Scientist: The target is a DUF5082 domain-containing protein from Bacillota: MTLASYYSLLRKKGEELQRVYHCEAKLLNSQAEFQAYQRFVMEPELSSNTWDGKKAEKFQQIRHEDMLESYQDMMEQQFSVVFDQLSAKANDIKEEINLIRQMIAQLEAQQAEQ

The starting nanobody, numbered sequentially, is: QVQLVESGGGLVQAGGSLRLSCAASGSLDENYRMGWYRQAPGKERELVAAIEFLDGFTYYADSVKGRFTISRDNAKNTVYLQMNSLKPEDTAVYYCAANEGRPYQFYWGQGTQVTVSS

Co-folded model of the target and the binder:
């Protein structure tokens, strides 16, 4: 491969890494929205707690908290899986970039010796 | 257990410059990445620039290429964002972030306001 071909491939791999980081940013926004929604649902209800209808409210509050906790755990697990996949993909691309940089350095050193 | 301390925001006229800095405290993996995100009113938070501390690889959003420069001081675990040729559309809260890959962890600063007047 020529030096020009290696520089073209390096740019292409940099663009791929950029797209992975862009996806990461989108995922972070989605996670933040999910966490903000959870906080809104829980905190306003707790601050408005009263003695009225306390047996029925207590039963529904316990069920709501159990179901919400299970949903939260499932969603955070899904976020964790996708973040791990993005991290693995980014690491693969960075390894390819490092190999391409090594080849460029070798070819440039060979040209300087001539 | 990582804390991020931002500084350097403020009000500036269009065409002007600002320099943001962010220092990370606590234990970070040697393969960490630091960067800047921004969020304008009514918009999603977007990645502006990032730098890998091990190999110095940088990323820039298309909207800031050629105007913004990210740099690092590994001894201080500090990242800088030099913002030149500022435009009113650069007005946003700028958040410093640090990311570790194993395990995946992401840390946010409190944000600093940048306002560019026309």
């Amino acid at each position: 491969m020529t030096l020009a071909s290696y520089y073209s491939l390096l740019r292409k791999k940099g663009e791929e890494l950029q797209r992975v980081y862009h996806c990461e940013a989108k995922l972070l926004n989605s996670q933040a929205e999910f966490q903000a929604y959870q906080r809104f649902v829980m905190e306003p209800e707790l601050s408005s707690n009263t003695w009225d209808g306390k047996k029925a409210e207590k039963f529904q509050q316990i069920r709501h908290e159990d179901m919400l906790e299970s949903y939260q755990d499932m969603m955070e697990q899904q976020f964790s899986v996708v973040f791990d996949q993005l991290s693995a993909k980014a690491n693969d691309i960075k390894e390819e970039i490092n190999l391409i940089r090594q080849m460029i350095a070798q070819l440039e050193a060979q040209q300087a010796e001539q | 257990q990582v804390q991020l301390v931002e500084s350097g925001g403020g009000l500036v006229q269009a065409g002007g410059s600002l320099r943001l800095s962010c220092a990370a405290s606590g234990s970070l993996d040697e393969n960490y990445r630091m960067g800047w995100y921004r969020q304008a009113p009514g918009k999603e938070r977007e990645l502006v620039a990032a730098i890998e501390f091990l190999d110095g690889f940088t990323y820039y959003a298309d909207s800031v290429k050629g105007r913004f420069t990210i740099s690092r001081d590994n001894a201080k675990n500090t990242v800088y964002l030099q913002m030149n040729s500022l435009k009113p559309e650069d007005t946003a809260v700028y958040y410093c972030a640090a990311n570790e890959g194993r395990p995946y962890q992401f840390y946010w600063g409190q944000g600093t306001q940048v306002t560019v007047s026309s």

Colleague: None of these binders has been made or tested, so all structures and binding effects are predictions.

Scientist: What do the binder mutations L54A and N99L do?

Colleague: Predicted binding is stronger, making this the running best. Position 54 stays out of steady contact, while L99 grazes target L28 as well as E24. The binder shifts, bringing its D55 and F57 against target K94, so the benefit may be indirect.

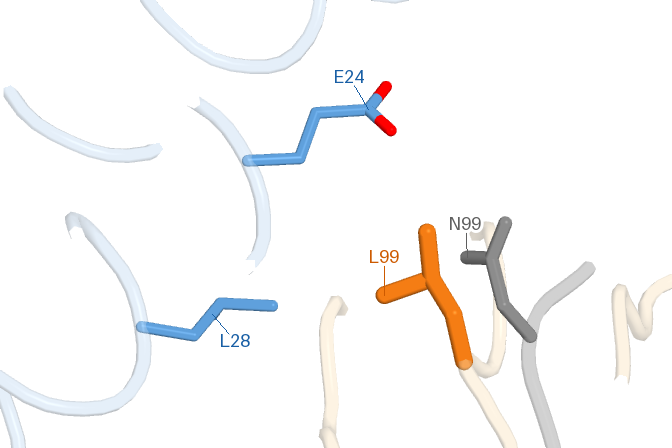
N99L near target E24 and L28, with the old side chain gray, the new one orange and target residues blue. The close-ups each come from a single predicted structure, whose polar contacts are dashed; only those that persist from model to model count as bonds in the text.

Scientist: On that background, what about D55Q, T58S, R102K and F106Y?

Colleague: The set is computed to be unfavorable. Y106 gains a hydrogen bond to target E24, but salt bridges to target K94 and D84 disappear, as does a backbone hydrogen bond to target R101. Those losses probably outweigh the gain.

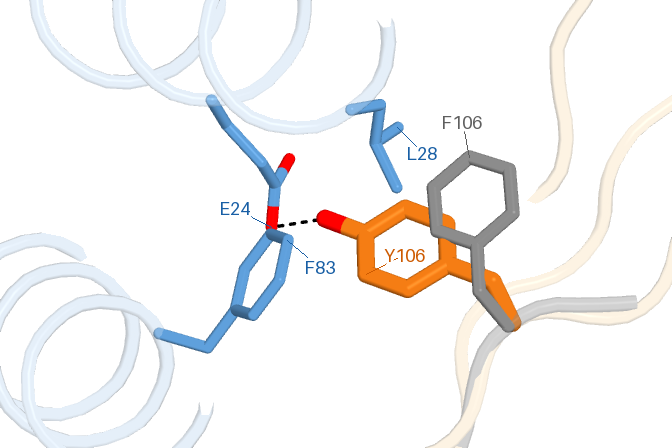
F106Y near target E24, L28 and F83, with the old binder overlaid on the new pose.

Scientist: And A50I with Y104Q?

Colleague: Predicted binding is weaker. I50 fits against target Y21, but Q104 gives up tyrosine's packing and hydrogen bond with target D84. It bonds to the backbone of target F83 instead, perhaps poor compensation for an aromatic ring.

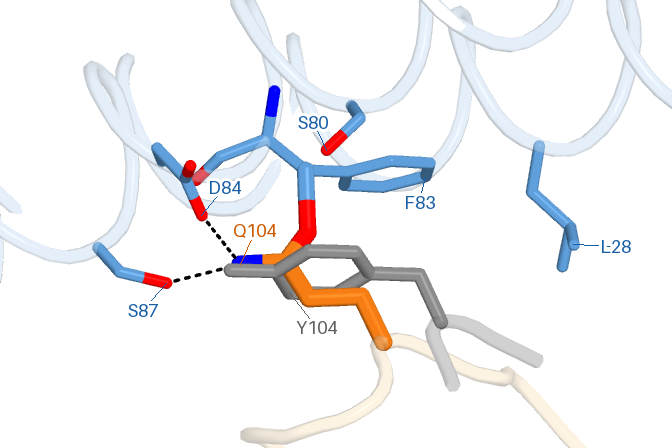
Y104Q beside target F83 and D84.

Scientist: How do F57Y, Y59S and Y104K fare?

Colleague: They are predicted to be very harmful, leaving no reliable binding geometry. Binder Y59 had covered target L17, Q18 and Y21, and Y104 had met target F83. Serine and lysine probably cannot replace those broad ring surfaces.

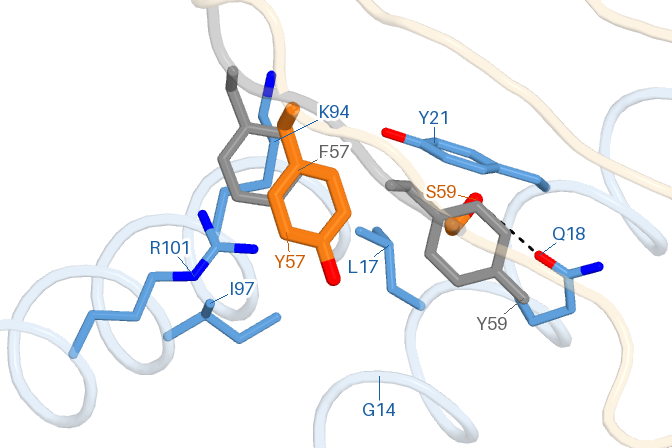
F57Y and Y59S near target L17, Q18, Y21 and I97.

Scientist: What about F57E, R102N and Y104M?

Colleague: Predicted binding is much weaker, and the new contacts are uncertain. Glutamate puts a charge where F57 lay against the hydrophobic target L17 and I97, and neutral asparagine cannot keep the salt bridge to target D84. Either could be costly.

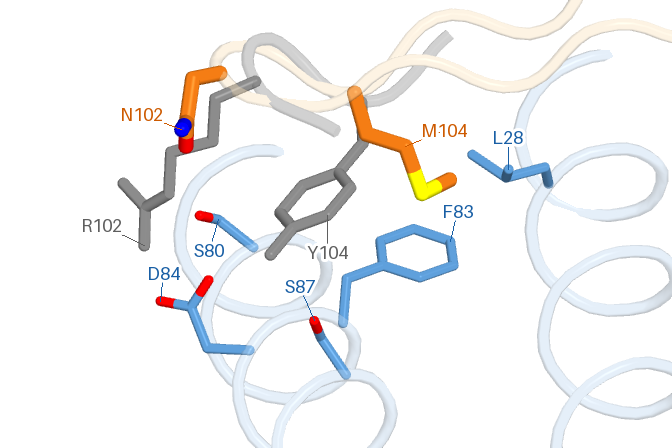
Y104M and R102N overlaid on the earlier pose, near target F83 and D84.

Scientist: Suppose the mutations are D55P, T58S, Y59D and R102Q.

Colleague: That design is computed to be strongly unfavorable and cannot be placed with confidence. It removes the charged partners of target K94 and D84, along with the ring beside target Y21, which may leave too few anchors.

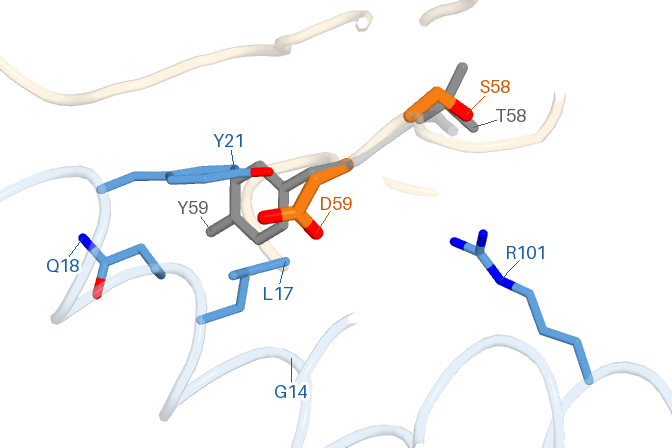
Y59D and T58S overlaid on the earlier pose, near target Q18, Y21 and R101.

Scientist: What happens with R33P, D55M, T58S and F106I?

Colleague: Predicted binding is far weaker, with no dependable pose. Binder R33 had rested on target Y21 and paired with target E24. Proline cannot supply that charge and may distort the backbone, while methionine cannot form the salt bridge to target K94.

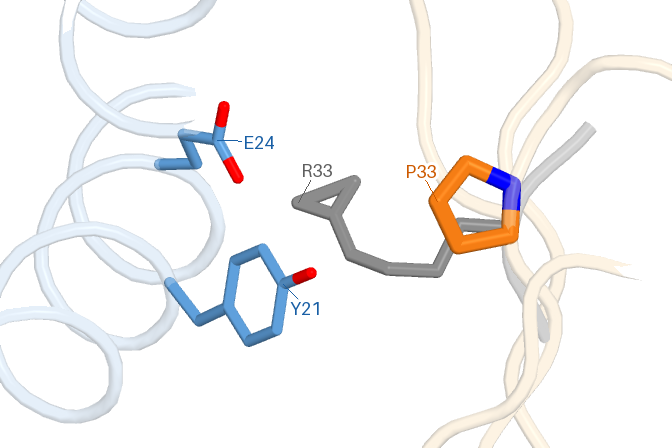
R33P overlaid on the earlier pose, beside target Y21 and E24.

Scientist: And E30S, F53L, D55Q and Y104W?

Colleague: Together they are predicted to be helpful, and all enter the running best. The larger W104 spreads across target S80, F83 and S87 and still hydrogen-bonds to D84. Q55 trades the salt bridge to target K94 for a hydrogen bond to N98, while binder positions 30 and 53 make no steady contact. Broader packing may explain the gain, though the pose also moves.

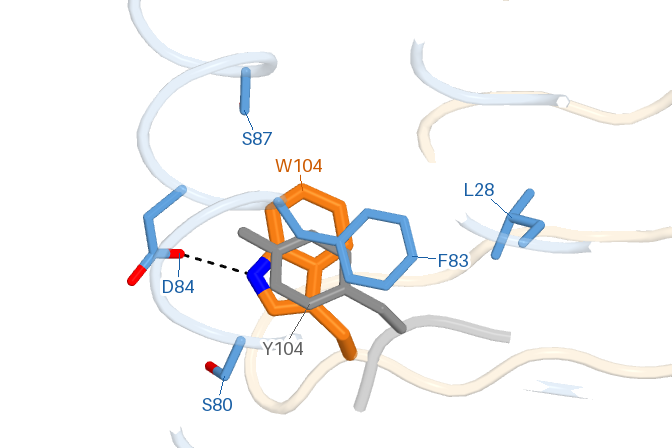
Y104W among target S80, F83, D84 and S87.

Scientist: From there, what do E52V, F57D, R102N and W104K do?

Colleague: They are computed to be highly unfavorable, and the pose is unresolved. The binder loses its partners for target K94 and D84, and two packing rings become charged side chains, which are generally costly to bury.

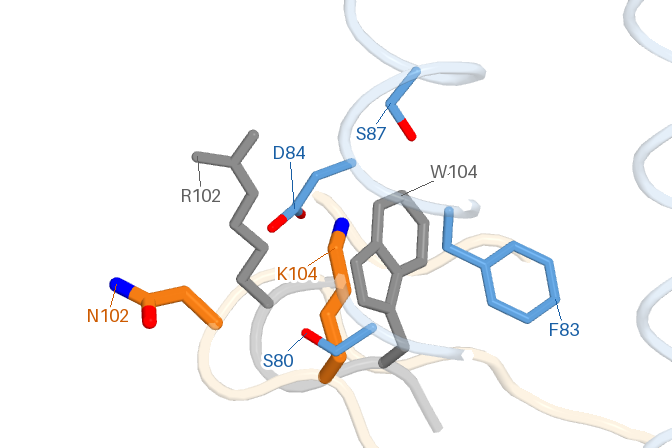
W104K and R102N near target F83 and D84.

Scientist: How about Q55Y, F57G, L99V and F106Y?

Colleague: Predicted binding is weaker. Glycine abandons F57's packing against target L17, K94 and I97, and the shorter V99 only brushes target E24. Y55 reaches target I97 and R101, and Y106 hydrogen-bonds to target E24, which may cushion the loss.

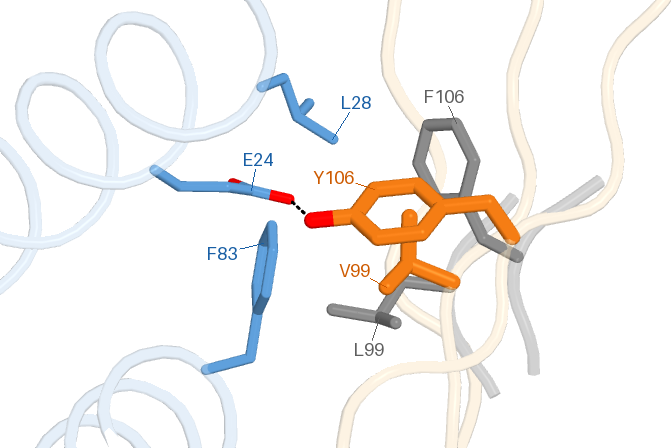
F106Y and L99V near target E24 and L28, with the old binder overlaid on the new pose.

Scientist: What comes of E52W, R102Y and W104L?

Colleague: The combination is predicted to be very harmful, and no trustworthy pose emerges. The new rings cannot replace the salt bridges to target K94 and D84, and leucine probably covers less of the patch around target F83 than tryptophan does.

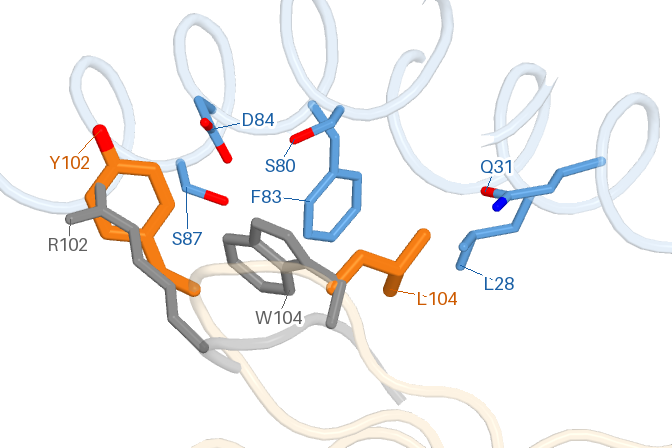
W104L and R102Y near target S80, F83 and D84.

Scientist: And E52D, F57H, T58S and F106M?

Colleague: Predicted binding is much weaker, with the placement in doubt. Histidine keeps a ring at 57 but is more polar, which may suit target L17 and I97 poorly. Its effect cannot be separated from the other mutations.

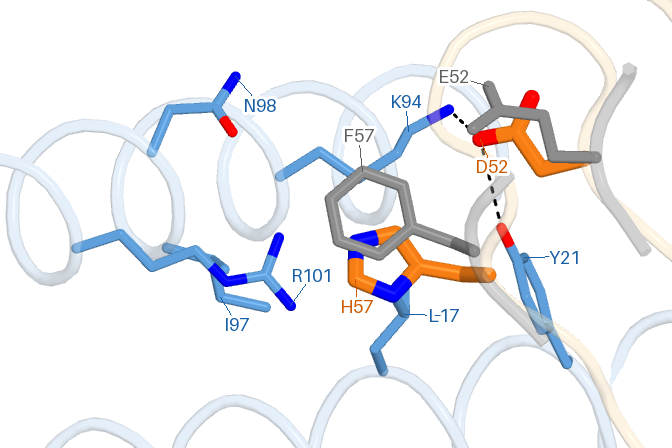
F57H and E52D near target L17, K94 and I97.

Scientist: What about E52D, Q55D and F106L?

Colleague: These are computed to be favorable and join the running best. D52 and D55 both form salt bridges with target K94, and L106 contacts target A25 as well as L28. Two acids around a lysine, plus leucine on a hydrophobic patch, plausibly suit this surface. E52D is evidently tolerated in this company.

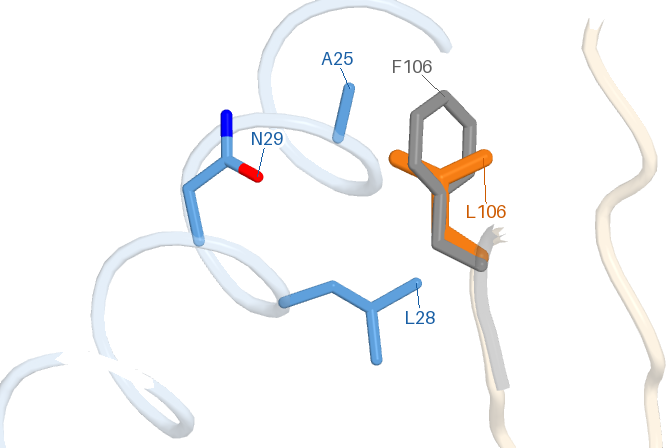
F106L near target A25 and L28, with the old binder overlaid on the new pose.

Scientist: How does that design respond to F57Q and W104L?

Colleague: Its predicted binding becomes far weaker, without a clear pose. F57 had touched target L17, K94, I97 and N98, and W104 had met target F83, so removing both rings probably loosens two separate patches.

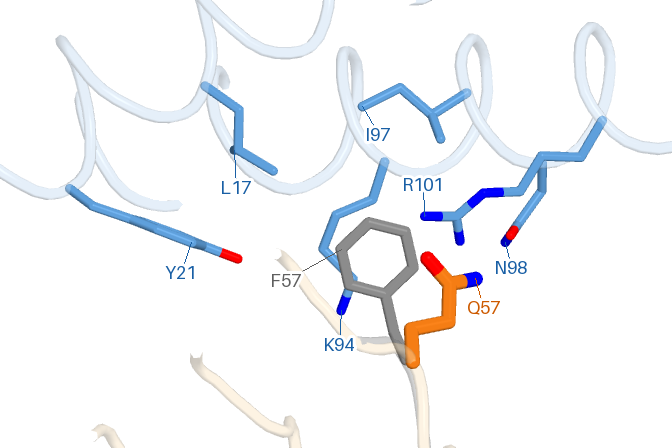
F57Q overlaid on the earlier pose, near target L17, K94 and I97.

Scientist: And to D52P, F57L and L106W?

Colleague: They are predicted to be very harmful, and their contacts cannot be assigned. Proline removes an acid from target K94, leucine lacks F57's flat face, and tryptophan may crowd target A25 and L28.

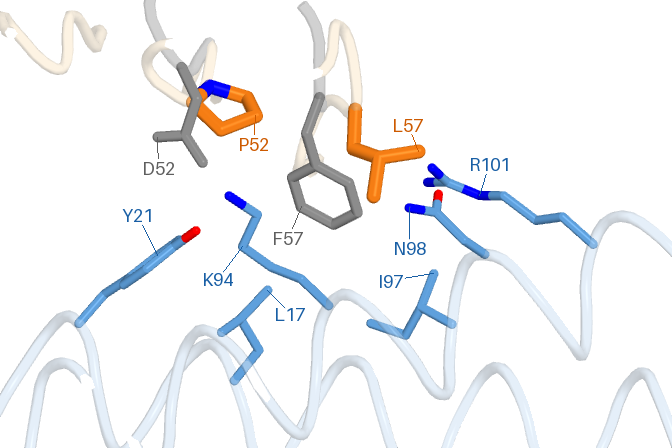
F57L and D52P overlaid on the earlier pose, near target L17, Y21 and K94.

Scientist: What does R33I with W104L give?

Colleague: Much weaker predicted binding, and no settled geometry. Isoleucine cannot pair with target E24 as arginine does, and leucine offers target F83 no ring. Hydrophobicity alone seems insufficient for this pair of positions.

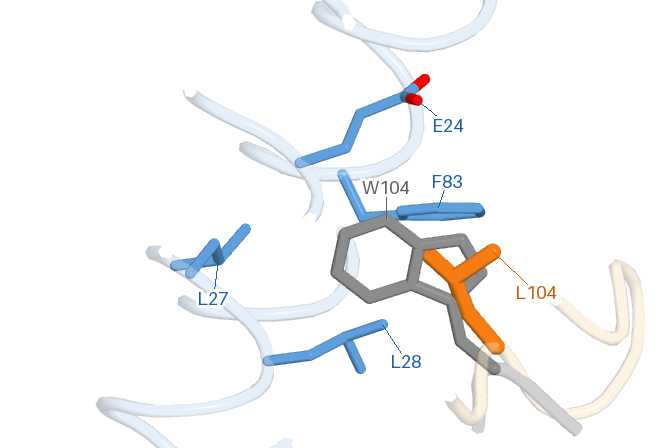
W104L overlaid on the earlier pose, near target E24, L28 and F83.

Scientist: What about F57V and Q105L?

Colleague: The pair is computed to be strongly unfavorable, leaving the pose uncertain. Binder Q105 had only skimmed target L28, so the likelier cause is valine being too short to fill F57's place against target L17 and I97.

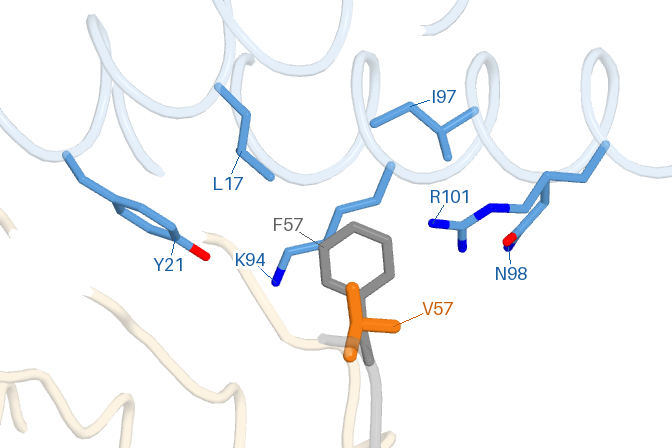
F57V near target L17, K94, I97 and N98.

Scientist: What do the binder mutations L28I, E100N, G101L and P103T do?

Colleague: Predicted binding is stronger, so this becomes the running best. None of these positions steadily touches the target before or after, so their contacts do not explain it. Altered loop shape may lie behind the shifted pose, in which binder D52 hydrogen-bonds to target Y21 and binder L47 moves from target Y21 to A25.

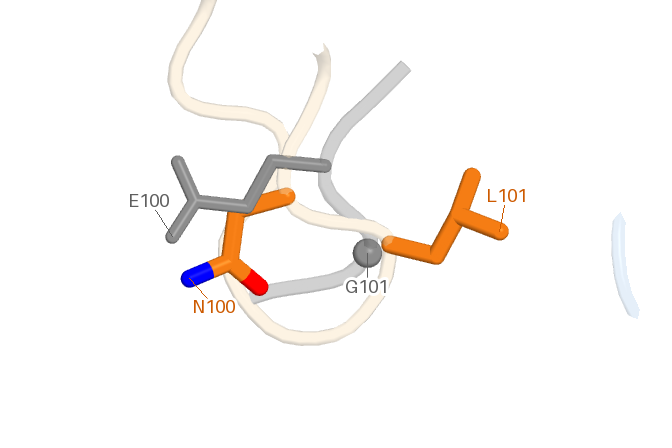
G101L and E100N, with no target residue close enough to draw.

Scientist: And D29N, Y32F, M34L and L106Q?

Colleague: They are predicted to be very harmful. Q106 gains contact with target L28, while binder L47 and D55 lose packing against target A25 and K94, respectively. That hardly explains so large an effect. The other three mutations make no steady contact but might disturb the loop carrying binder R33.

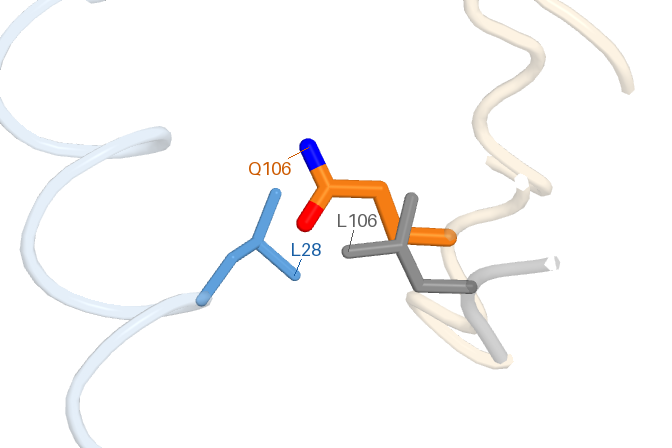
L106Q beside target L28.

Scientist: Which design is best overall?

Colleague: The one completed by L28I, E100N, G101L and P103T, with a confidently modelled interface and far stronger predicted binding than the start: QVQLVESGGGLVQAGGSLRLSCAASGSIDSNYRMGWYRQAPGKERELVAAIDLADGFTYYADSVKGRFTISRDNAKNTVYLQMNSLKPEDTAVYYCAALNLRTWQLYWGQGTQVTVSS

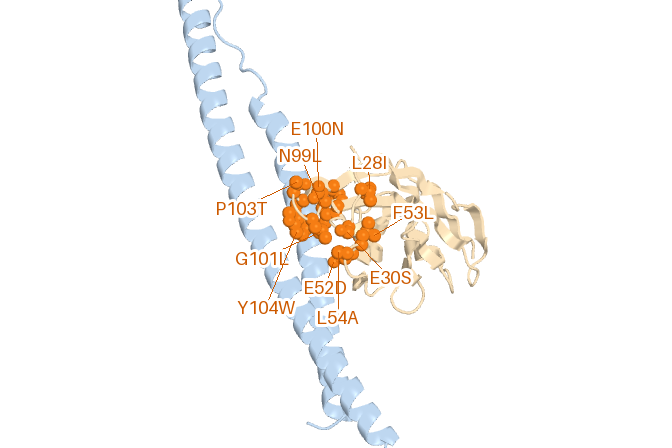
The final complex, with the target pale blue, the binder pale orange and side chains differing from the start as orange spheres.

Scientist: What does this target want from a binder?

Colleague: The predictions favor aromatic rings against its helices: F57 on target L17, K94 and I97, Y59 on target Q18, Y21 and H22, and W104 on target E24, L28 and F83. They also favor complementary charges, with R33 facing target E24 and aspartates at 52 and 55 facing target K94. Binder L47 and L99 cover target A25 and L28, and the binder backbone at 58 and 60 hydrogen-bonds to target Q18.

Because the mutations come in groups, each preference is an inference. Still, the predictions argue against replacing F57, even with another hydrophobic residue, losing the ring at 59 or 104, or removing the charge at 33 or 52.